Side-chain changes in a minibinder against a cupin protein

The target was a quercetin dioxygenase-like cupin family protein from Bacillaceae.

Target sequence: MSKTVSSPILDTCYMNPEAFPWIPWIEGTEIKVLKANPINGQFFTLLKASKGAVIPPHYHHGTVTVYTVQGAWNYEGEEWVAKAGDVIFEPAGSLHQPLMHSEEDVITLNIIDGVLEFQDTEGNPLFMLNWSSALDMYKEYCDVHGVDYIDVTRF

Starting binder sequence: MLSWQRQVMALAYVTGREEGERDGKPGPESVREAEALVRRFAARNPNISPEEVERVIREARERYR

Structure prediction before any mutation:
Amino acid sequence: MSKTVSSPILDTCYMNPEAFPWIPWIEGTEIKVLKANPINGQFFTLLKASKGAVIPPHYHHGTVTVYTVQGAWNYEGEEWVAKAGDVIFEPAGSLHQPLMHSEEDVITLNIIDGVLEFQDTEGNPLFMLNWSSALDMYKEYCDVHGVDYIDVTRF
Amino acid sequence: MLSWQRQVMALAYVTGREEGERDGKPGPESVREAEALVRRFAARNPNISPEEVERVIREARERYR
Repeated sequence: MSKTVSSPILDTCYMNPEAFPWIPWIEGTEIKVLKANPINGQFFTLLKASKGAVIPPHYHHGTVTVYTVQGAWNYEGEEWVAKAGDVIFEPAGSLHQPLMHSEEDVITLNIIDGVLEFQDTEGNPLFMLNWSSALDMYKEYCDVHGVDYIDVTRF
Repeated sequence: MLSWQRQVMALAYVTGREEGERDGKPGPESVREAEALVRRFAARNPNISPEEVERVIREARERYR
């Protein structure tokens, strides 16, 4: 039986999150960058957020799928509370502020299309996270801290 | 200091100021708390020099008076 021939960019990707660094990020949070697709702009992160995390509201230019690994969280103004195993799908154009409700750190897997835009109260952009800036963050962190870089741009 | 780190510190300052104003804190207290958020981020990132931290804080105070 012949193997299915694929280009290097079409291979199945395996990522063990333990091989990736937690990068200090917004107050009370750390982030891992697991995948960055330069063709369509989709990227994958793990977010770890303490109850004391100070995450400002942010606008979603694309969709976000969130799987909750542990802890409890929701968005300000929502009646539901996500717990381990729960899935949230965020449509493009949504603006949300996450709130952490558990003493256990919240960990989420985030599959992000497009850009997360963090704004001030007047709606001006302050910080944007997309596939490219997330990739730069990971590469630059690895370089500064002597951590082996794993190529996350294959899909 | 890496470019994304500067952006996160700017966000930290604004976040601290806006939360302080929302909570009704006196202006000087809100400024001190916003600066503390910036310094906490810098403390987790040893590649950021004290001079770079003070420059970020100075610029943020001027922009978000």

All the structures and binding effects we will discuss were predicted by computation, and none was measured.

Step 1. We began with the starting design as our reference, meaning the best design so far, and with L11Q+E18A in its first helix. Leu11 lay among the target's Ile26, Pro56, Phe118, Leu126 and Phe127, while Glu18 touched target Asp120 and Thr121 and hydrogen-bonded to the latter's backbone. Carrying both changes, the binder was predicted to be far weaker than the reference. Gln11 found a hydrogen bond to the backbone of target Gln119 but kept only Pro56 and Leu126 of its old partners, and Ala18 merely touched Thr121. A polar amide probably suited that greasy patch poorly, though the loss of Glu18 may also have mattered.

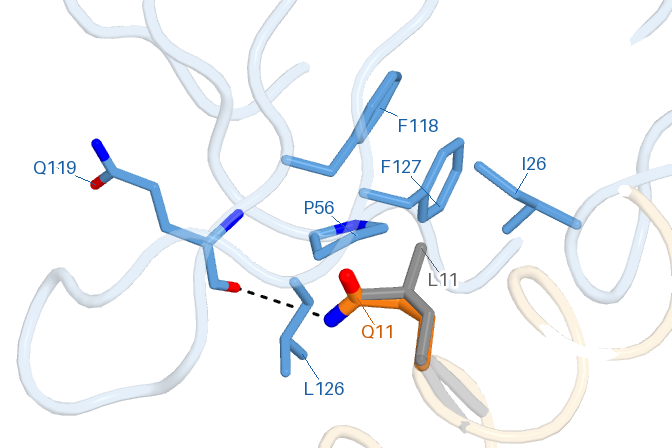
L11Q, with the old side chain in gray, the new one in orange, and target Ile26, Pro56, Phe118, Gln119, Leu126 and Phe127 in blue. The close-ups each come from a single predicted structure, whose polar contacts are dashed; the text counts only contacts that most of the models share.

Step 2. R40H took us to the binder's second helix, where Arg40 rested against the target's Glu27 and formed a salt bridge with it. Judged against the reference, this variant's predicted hold on the target was looser. His40 still touched Glu27, but a hydrogen bond replaced the salt bridge. Histidine is mostly uncharged at neutral pH, so the likely cost was the attraction between opposite charges.

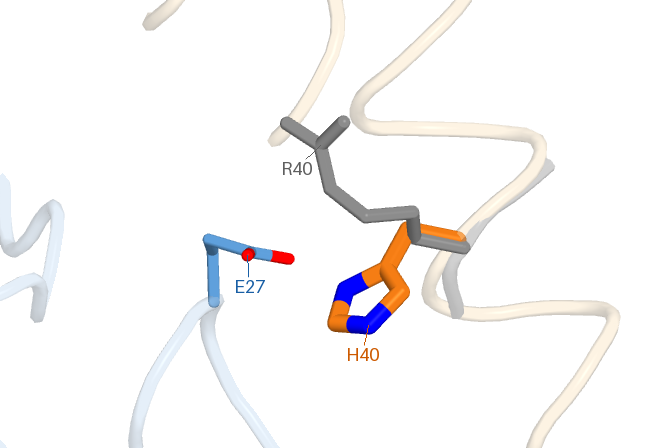
R40H beside the target's Glu27.

Step 3. Next came L2T+F41L. The binder's Leu2, in a loop, touched target Glu140 and Val144, and its Phe41, in the second helix, leaned on target Trp25. Modeling suggested that, with these changes, the binder lost a great deal of affinity. It could not be placed reliably, leaving no new contacts to inspect. Both changes shrank a nonpolar side chain, and either could have been responsible.

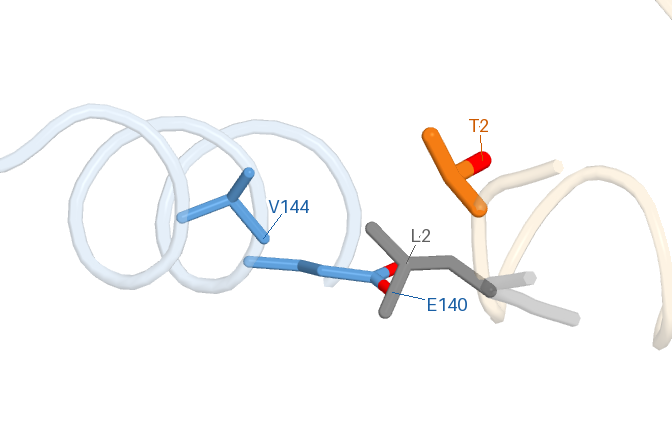
L2T with target residues Glu140 and Val144.

Step 4. V14W replaced a valine in the binder's first helix that touched the target's Asp120 and Leu126. With tryptophan there, the design was expected to bind far more weakly than the reference. No dependable binding arrangement emerged. Perhaps the large indole ring did not fit a space that had accommodated valine.

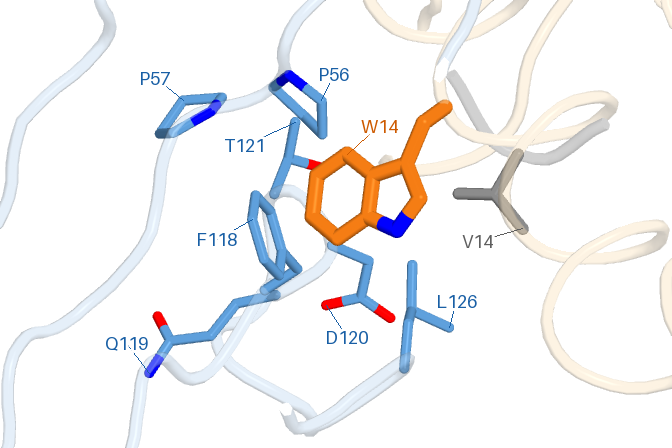
V14W laid onto the reference's pose, near target residues including Phe118, Asp120, Thr121 and Leu126.

Step 5. Also in the first helix, V8M changed a residue that sat against two of the target's aromatic side chains, Trp25 and Phe127. Compared with the reference, the variant had a looser computed grip. Met8 kept both partners and reached target Ile26, but the binder's Leu11 lost touch with Phe127. The longer side chain may have disturbed its neighbor one turn along the helix, so a new contact has to be weighed against what happens around it.

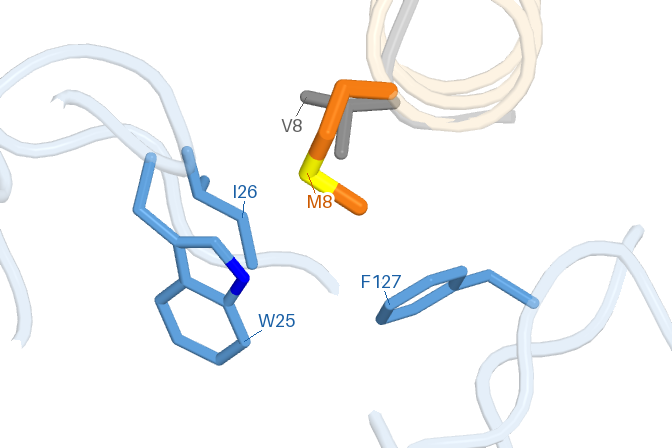
V8M among the target's Trp25, Ile26 and Phe127.

Step 6. Q7I altered the adjacent binder residue, Gln7, which also lay against target Phe127. The modeling pointed to a large loss of affinity upon this change. The binder's position became uncertain, so contacts could not tell us why. Although isoleucine is nonpolar, it branches close to the backbone and may have met the ring less comfortably than the longer, more flexible glutamine.

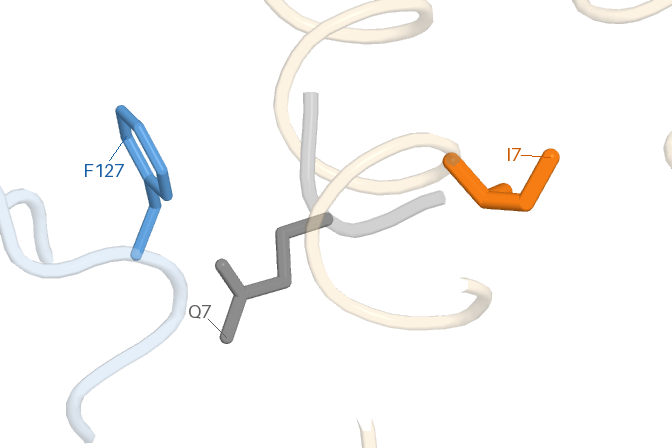
Q7I superimposed on the reference's pose, next to target Phe127.

Step 7. With R40E we returned to the binder arginine that formed a salt bridge with the target's Glu27. Carrying glutamate instead, the binder was predicted to be much weaker than the reference. There was no trustworthy structure of the complex, but repulsion between the two carboxylates was the natural inference. That agreed with step 2: removing the positive charge appeared costly, and reversing it more so.

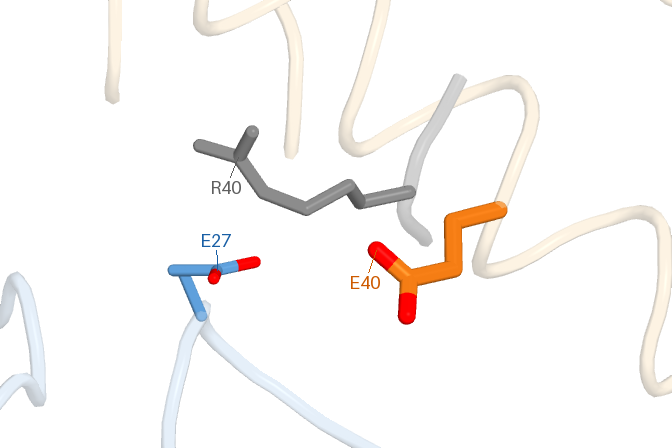
R40E laid onto the reference's pose, with the target's Glu27.

Step 8. L11I+N47F paired a helix change with a loop change. The binder's Leu11 occupied the target patch of Ile26, Pro56, Phe118, Leu126 and Phe127, and its Asn47 touched target Val144. Set against the reference, this variant's modeled hold was far looser. It had no well-defined placement on the target. The earlier branch of isoleucine might have fitted the patch badly, or the ring at position 47 might have been too bulky, and this step could not separate the two.

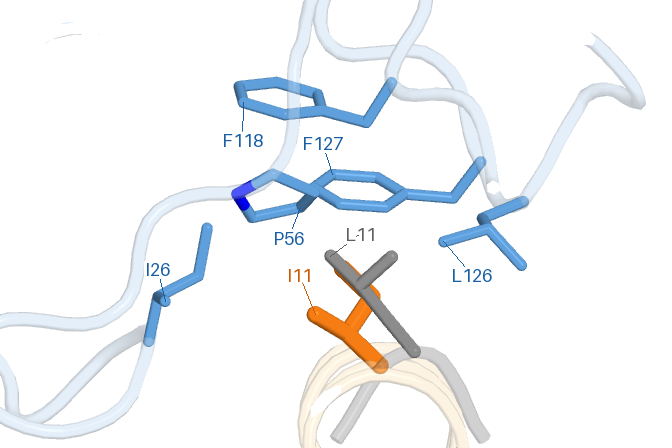
L11I with target Ile26, Pro56, Phe118, Leu126 and Phe127.

Step 9. R44M changed a second-helix arginine that lay against the target's Pro24 and hydrogen-bonded to the target backbone at Trp25 and Thr29. Modeling suggested that the binder's affinity fell sharply. Met44 kept the Pro24 contact without the hydrogen bonds. Elsewhere, binder Leu2 parted from target Val144, and binder Leu11 from target Leu126. Arginine's tip can donate several hydrogen bonds where methionine's donates none, and those bonds plausibly helped seat the whole binder.

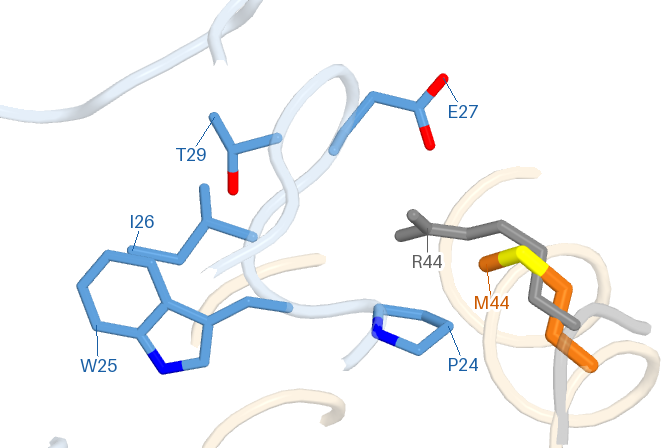
R44M alongside the target's Pro24, Trp25, Ile26, Glu27 and Thr29.

Step 10. L2R+R44L exchanged the identities of two binder residues. Leu2 had touched target Glu140 and Val144, while Arg44 had touched target Pro24 and bonded to the backbone of Trp25 and Thr29. Bearing this pair, the design was computed to be a far weaker binder than the reference. Its position was too uncertain to say whether Arg2 reached Glu140. Like methionine, leucine could not supply the hydrogen bonds at position 44, which was a likely cause, although the change at position 2 may have contributed.

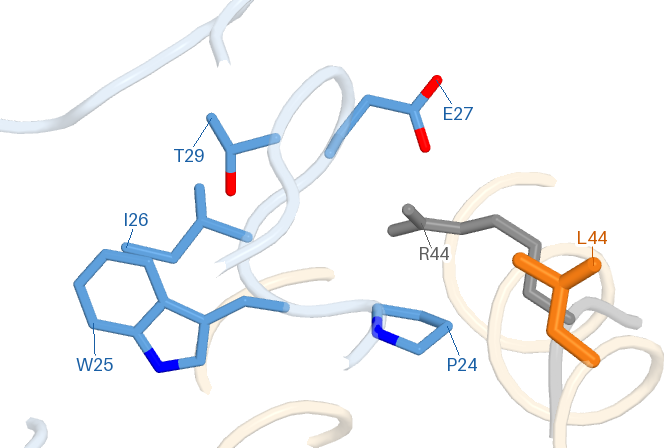
R44L near target Pro24, Trp25, Ile26, Glu27 and Thr29.

Step 11. S49T added a methyl group to a binder loop residue that had no consistent contact with the target. Judged against the reference, the variant's predicted grip was much looser. Thr49 made no lasting contact either. The binder's Trp4 picked up target Glu140, and its Arg44 lost the hydrogen bond to the backbone of target Trp25. An altered loop shape may have shifted Arg44, but the contacts did not really explain so large an effect.

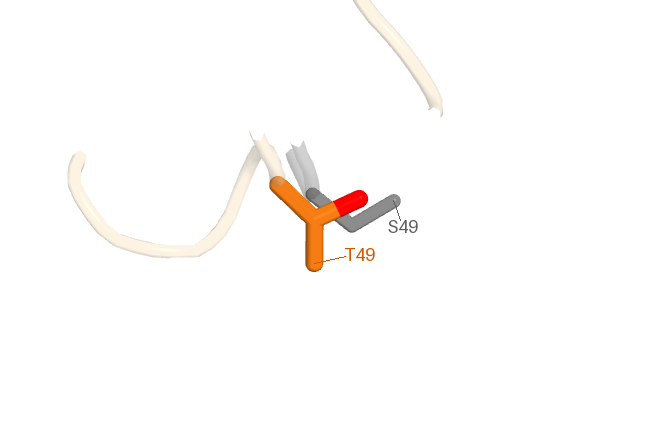
S49T, with no target residue near enough to be drawn.

Step 12. L11M was made on the starting design, which was still the reference. Its Leu11, as we saw, nestled among the target's Ile26, Pro56, Phe118, Leu126 and Phe127. Modeling suggested that, upon L11M, the binder gained affinity, and this variant became the reference. Met11 touched exactly the same residues, so the contacts alone did not account for the gain. Its flexible, unbranched side chain probably followed the shape of the patch more closely while remaining nonpolar.

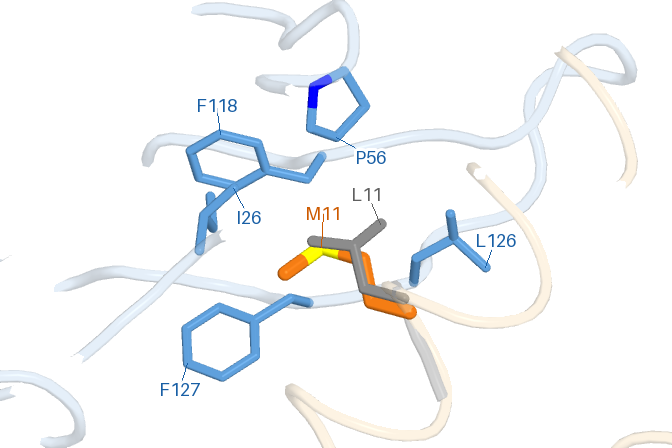
L11M amid the target's Ile26, Pro56, Phe118, Leu126 and Phe127.

Step 13. M11Y then put an aromatic ring in place of that methionine, which touched target Ile26, Pro56, Phe118, Leu126 and Phe127. Carrying tyrosine, the binder was expected to be far weaker than the new reference, so Met11 stayed. Tyr11 kept all those partners, and binder Thr15 even gained a contact with target Pro56. Nothing in those contacts explained the loss, but the rigid ring may have crowded the patch or buried its hydroxyl without a partner.

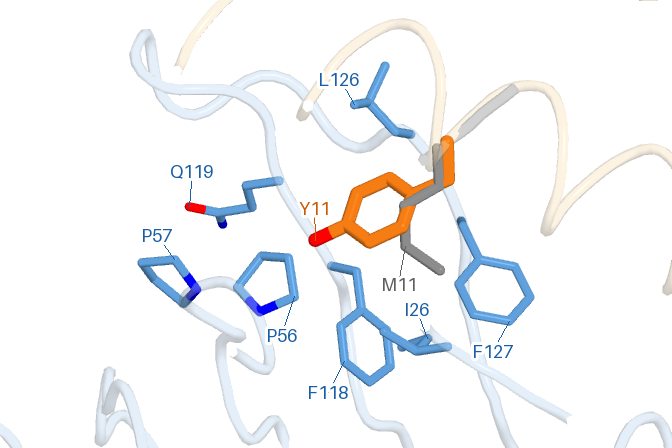
M11Y with target Ile26, Pro56, Pro57, Phe118, Gln119, Leu126 and Phe127.

Step 14. R44W revisited the binder's Arg44, which in this reference touched target Pro24 and hydrogen-bonded to the target backbone at Trp25, Ile26 and Thr29. Relative to the reference, the variant's computed hold was far looser. Trp44 retained only the Pro24 contact, while the binder's Thr15 and Glu19 came against target Val54. As with methionine, nonpolar contact apparently could not stand in for arginine's bonds to the backbone.

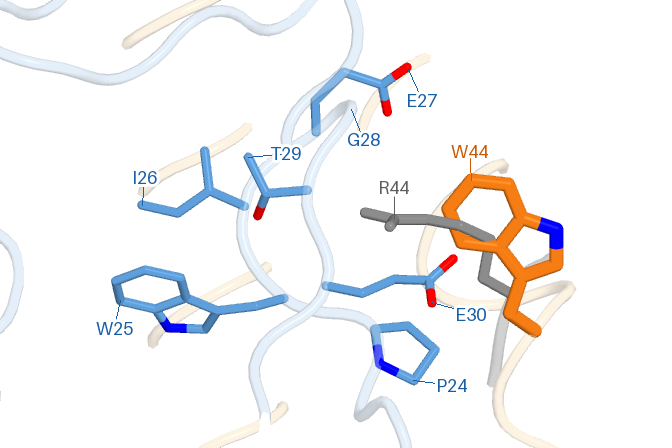
R44W beside the target stretch from Pro24 to Glu30.

Step 15. E18H+R40K changed both helices. Binder Glu18 touched target Asp120, close to its like charge, and lay against target Thr121, with hydrogen bonds to its backbone and side chain. Binder Arg40 had its salt bridge to target Glu27. The modeling indicated a large drop in affinity for this pair. Lys40 preserved the salt bridge, whereas His18 touched only Thr121 and made no hydrogen bonds to the target. Binder Val14 regained target Asp120, and binder Thr15 and Glu19 met target Val54. The lost bonds at position 18 seemed the likelier cause, but lysine was never tested alone.

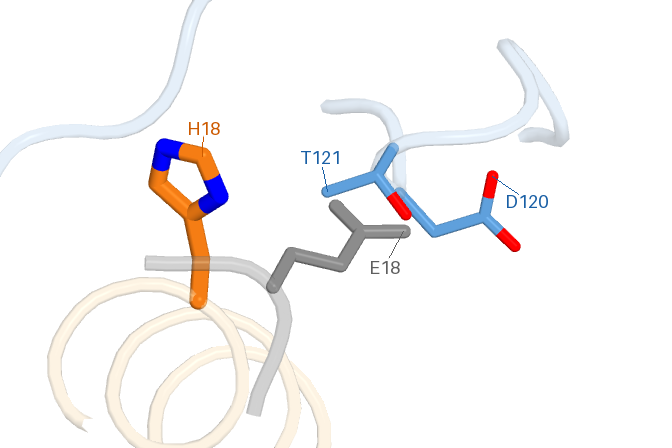
E18H with the target's Asp120 and Thr121.

Step 16. V8I+E19H made two changes in the binder's first helix, where Val8 sat against target Trp25 and Phe127, and Glu19 only grazed target Val54. Carrying both, the binder was predicted to be stronger than the reference, and both were kept. Ile8 held the old partners and added target Ile26, while His19 still just brushed Val54. Unlike Met8 earlier, Ile8 reached Ile26 without costing position 11 a contact, perhaps because it kept valine's branched shape. That made it a plausible source of the gain, though a contribution from His19 could not be excluded.

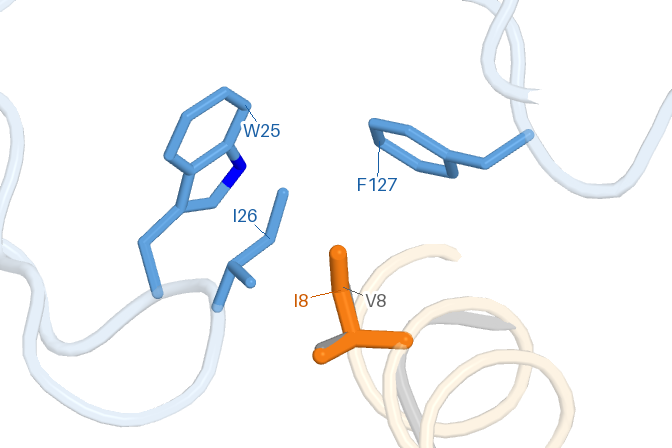
V8I against target Trp25, Ile26 and Phe127.

The best design overall was therefore the one from step 16, carrying V8I+L11M+E19H. It was predicted to bind far better than the starting design, and its interface was modeled with confidence.

Final binder sequence: MLSWQRQIMAMAYVTGREHGERDGKPGPESVREAEALVRRFAARNPNISPEEVERVIREARERYR

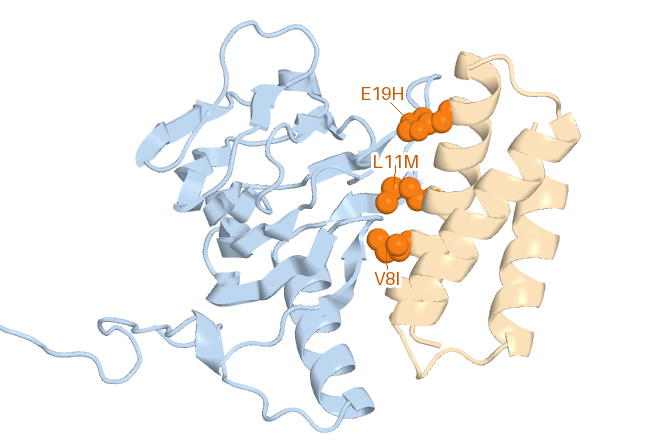
The whole final complex, with the target in pale blue, the binder in pale orange, and the side chains from V8I+L11M+E19H as orange spheres.

So what did this target want from a binder? The predictions favored a well-fitted nonpolar center on the binder's first helix. At position 11, facing target Ile26, Pro56, Phe118, Leu126 and Phe127, flexible methionine did better than leucine, and tyrosine did far worse than methionine. At position 8, facing target Trp25 and Phe127, they favored a compact branched side chain: valine over methionine, and isoleucine over valine when accompanied by His19.

Around that center, the predictions favored specific polar partners. These were arginine at binder position 44 to bond with the target backbone, a positive charge at position 40 opposite target Glu27 and, less certainly, glutamate at position 18 to bond with target Thr121. The binder's Leu2, Phe41 and Asn47 also remained at the interface, though they were only ever changed in pairs, while its Trp4, against target Ile23, Met137 and Tyr141, was never varied.

The predictions argued against an acid at binder position 40, hydrophobic replacements for Arg44, large rings at positions 11 and 14, and even the modest-looking Q7I and S49T. Several variants gained contacts and still lost predicted affinity, so the models appeared to favor close fit and preserved polar bonds over simply touching more of the target.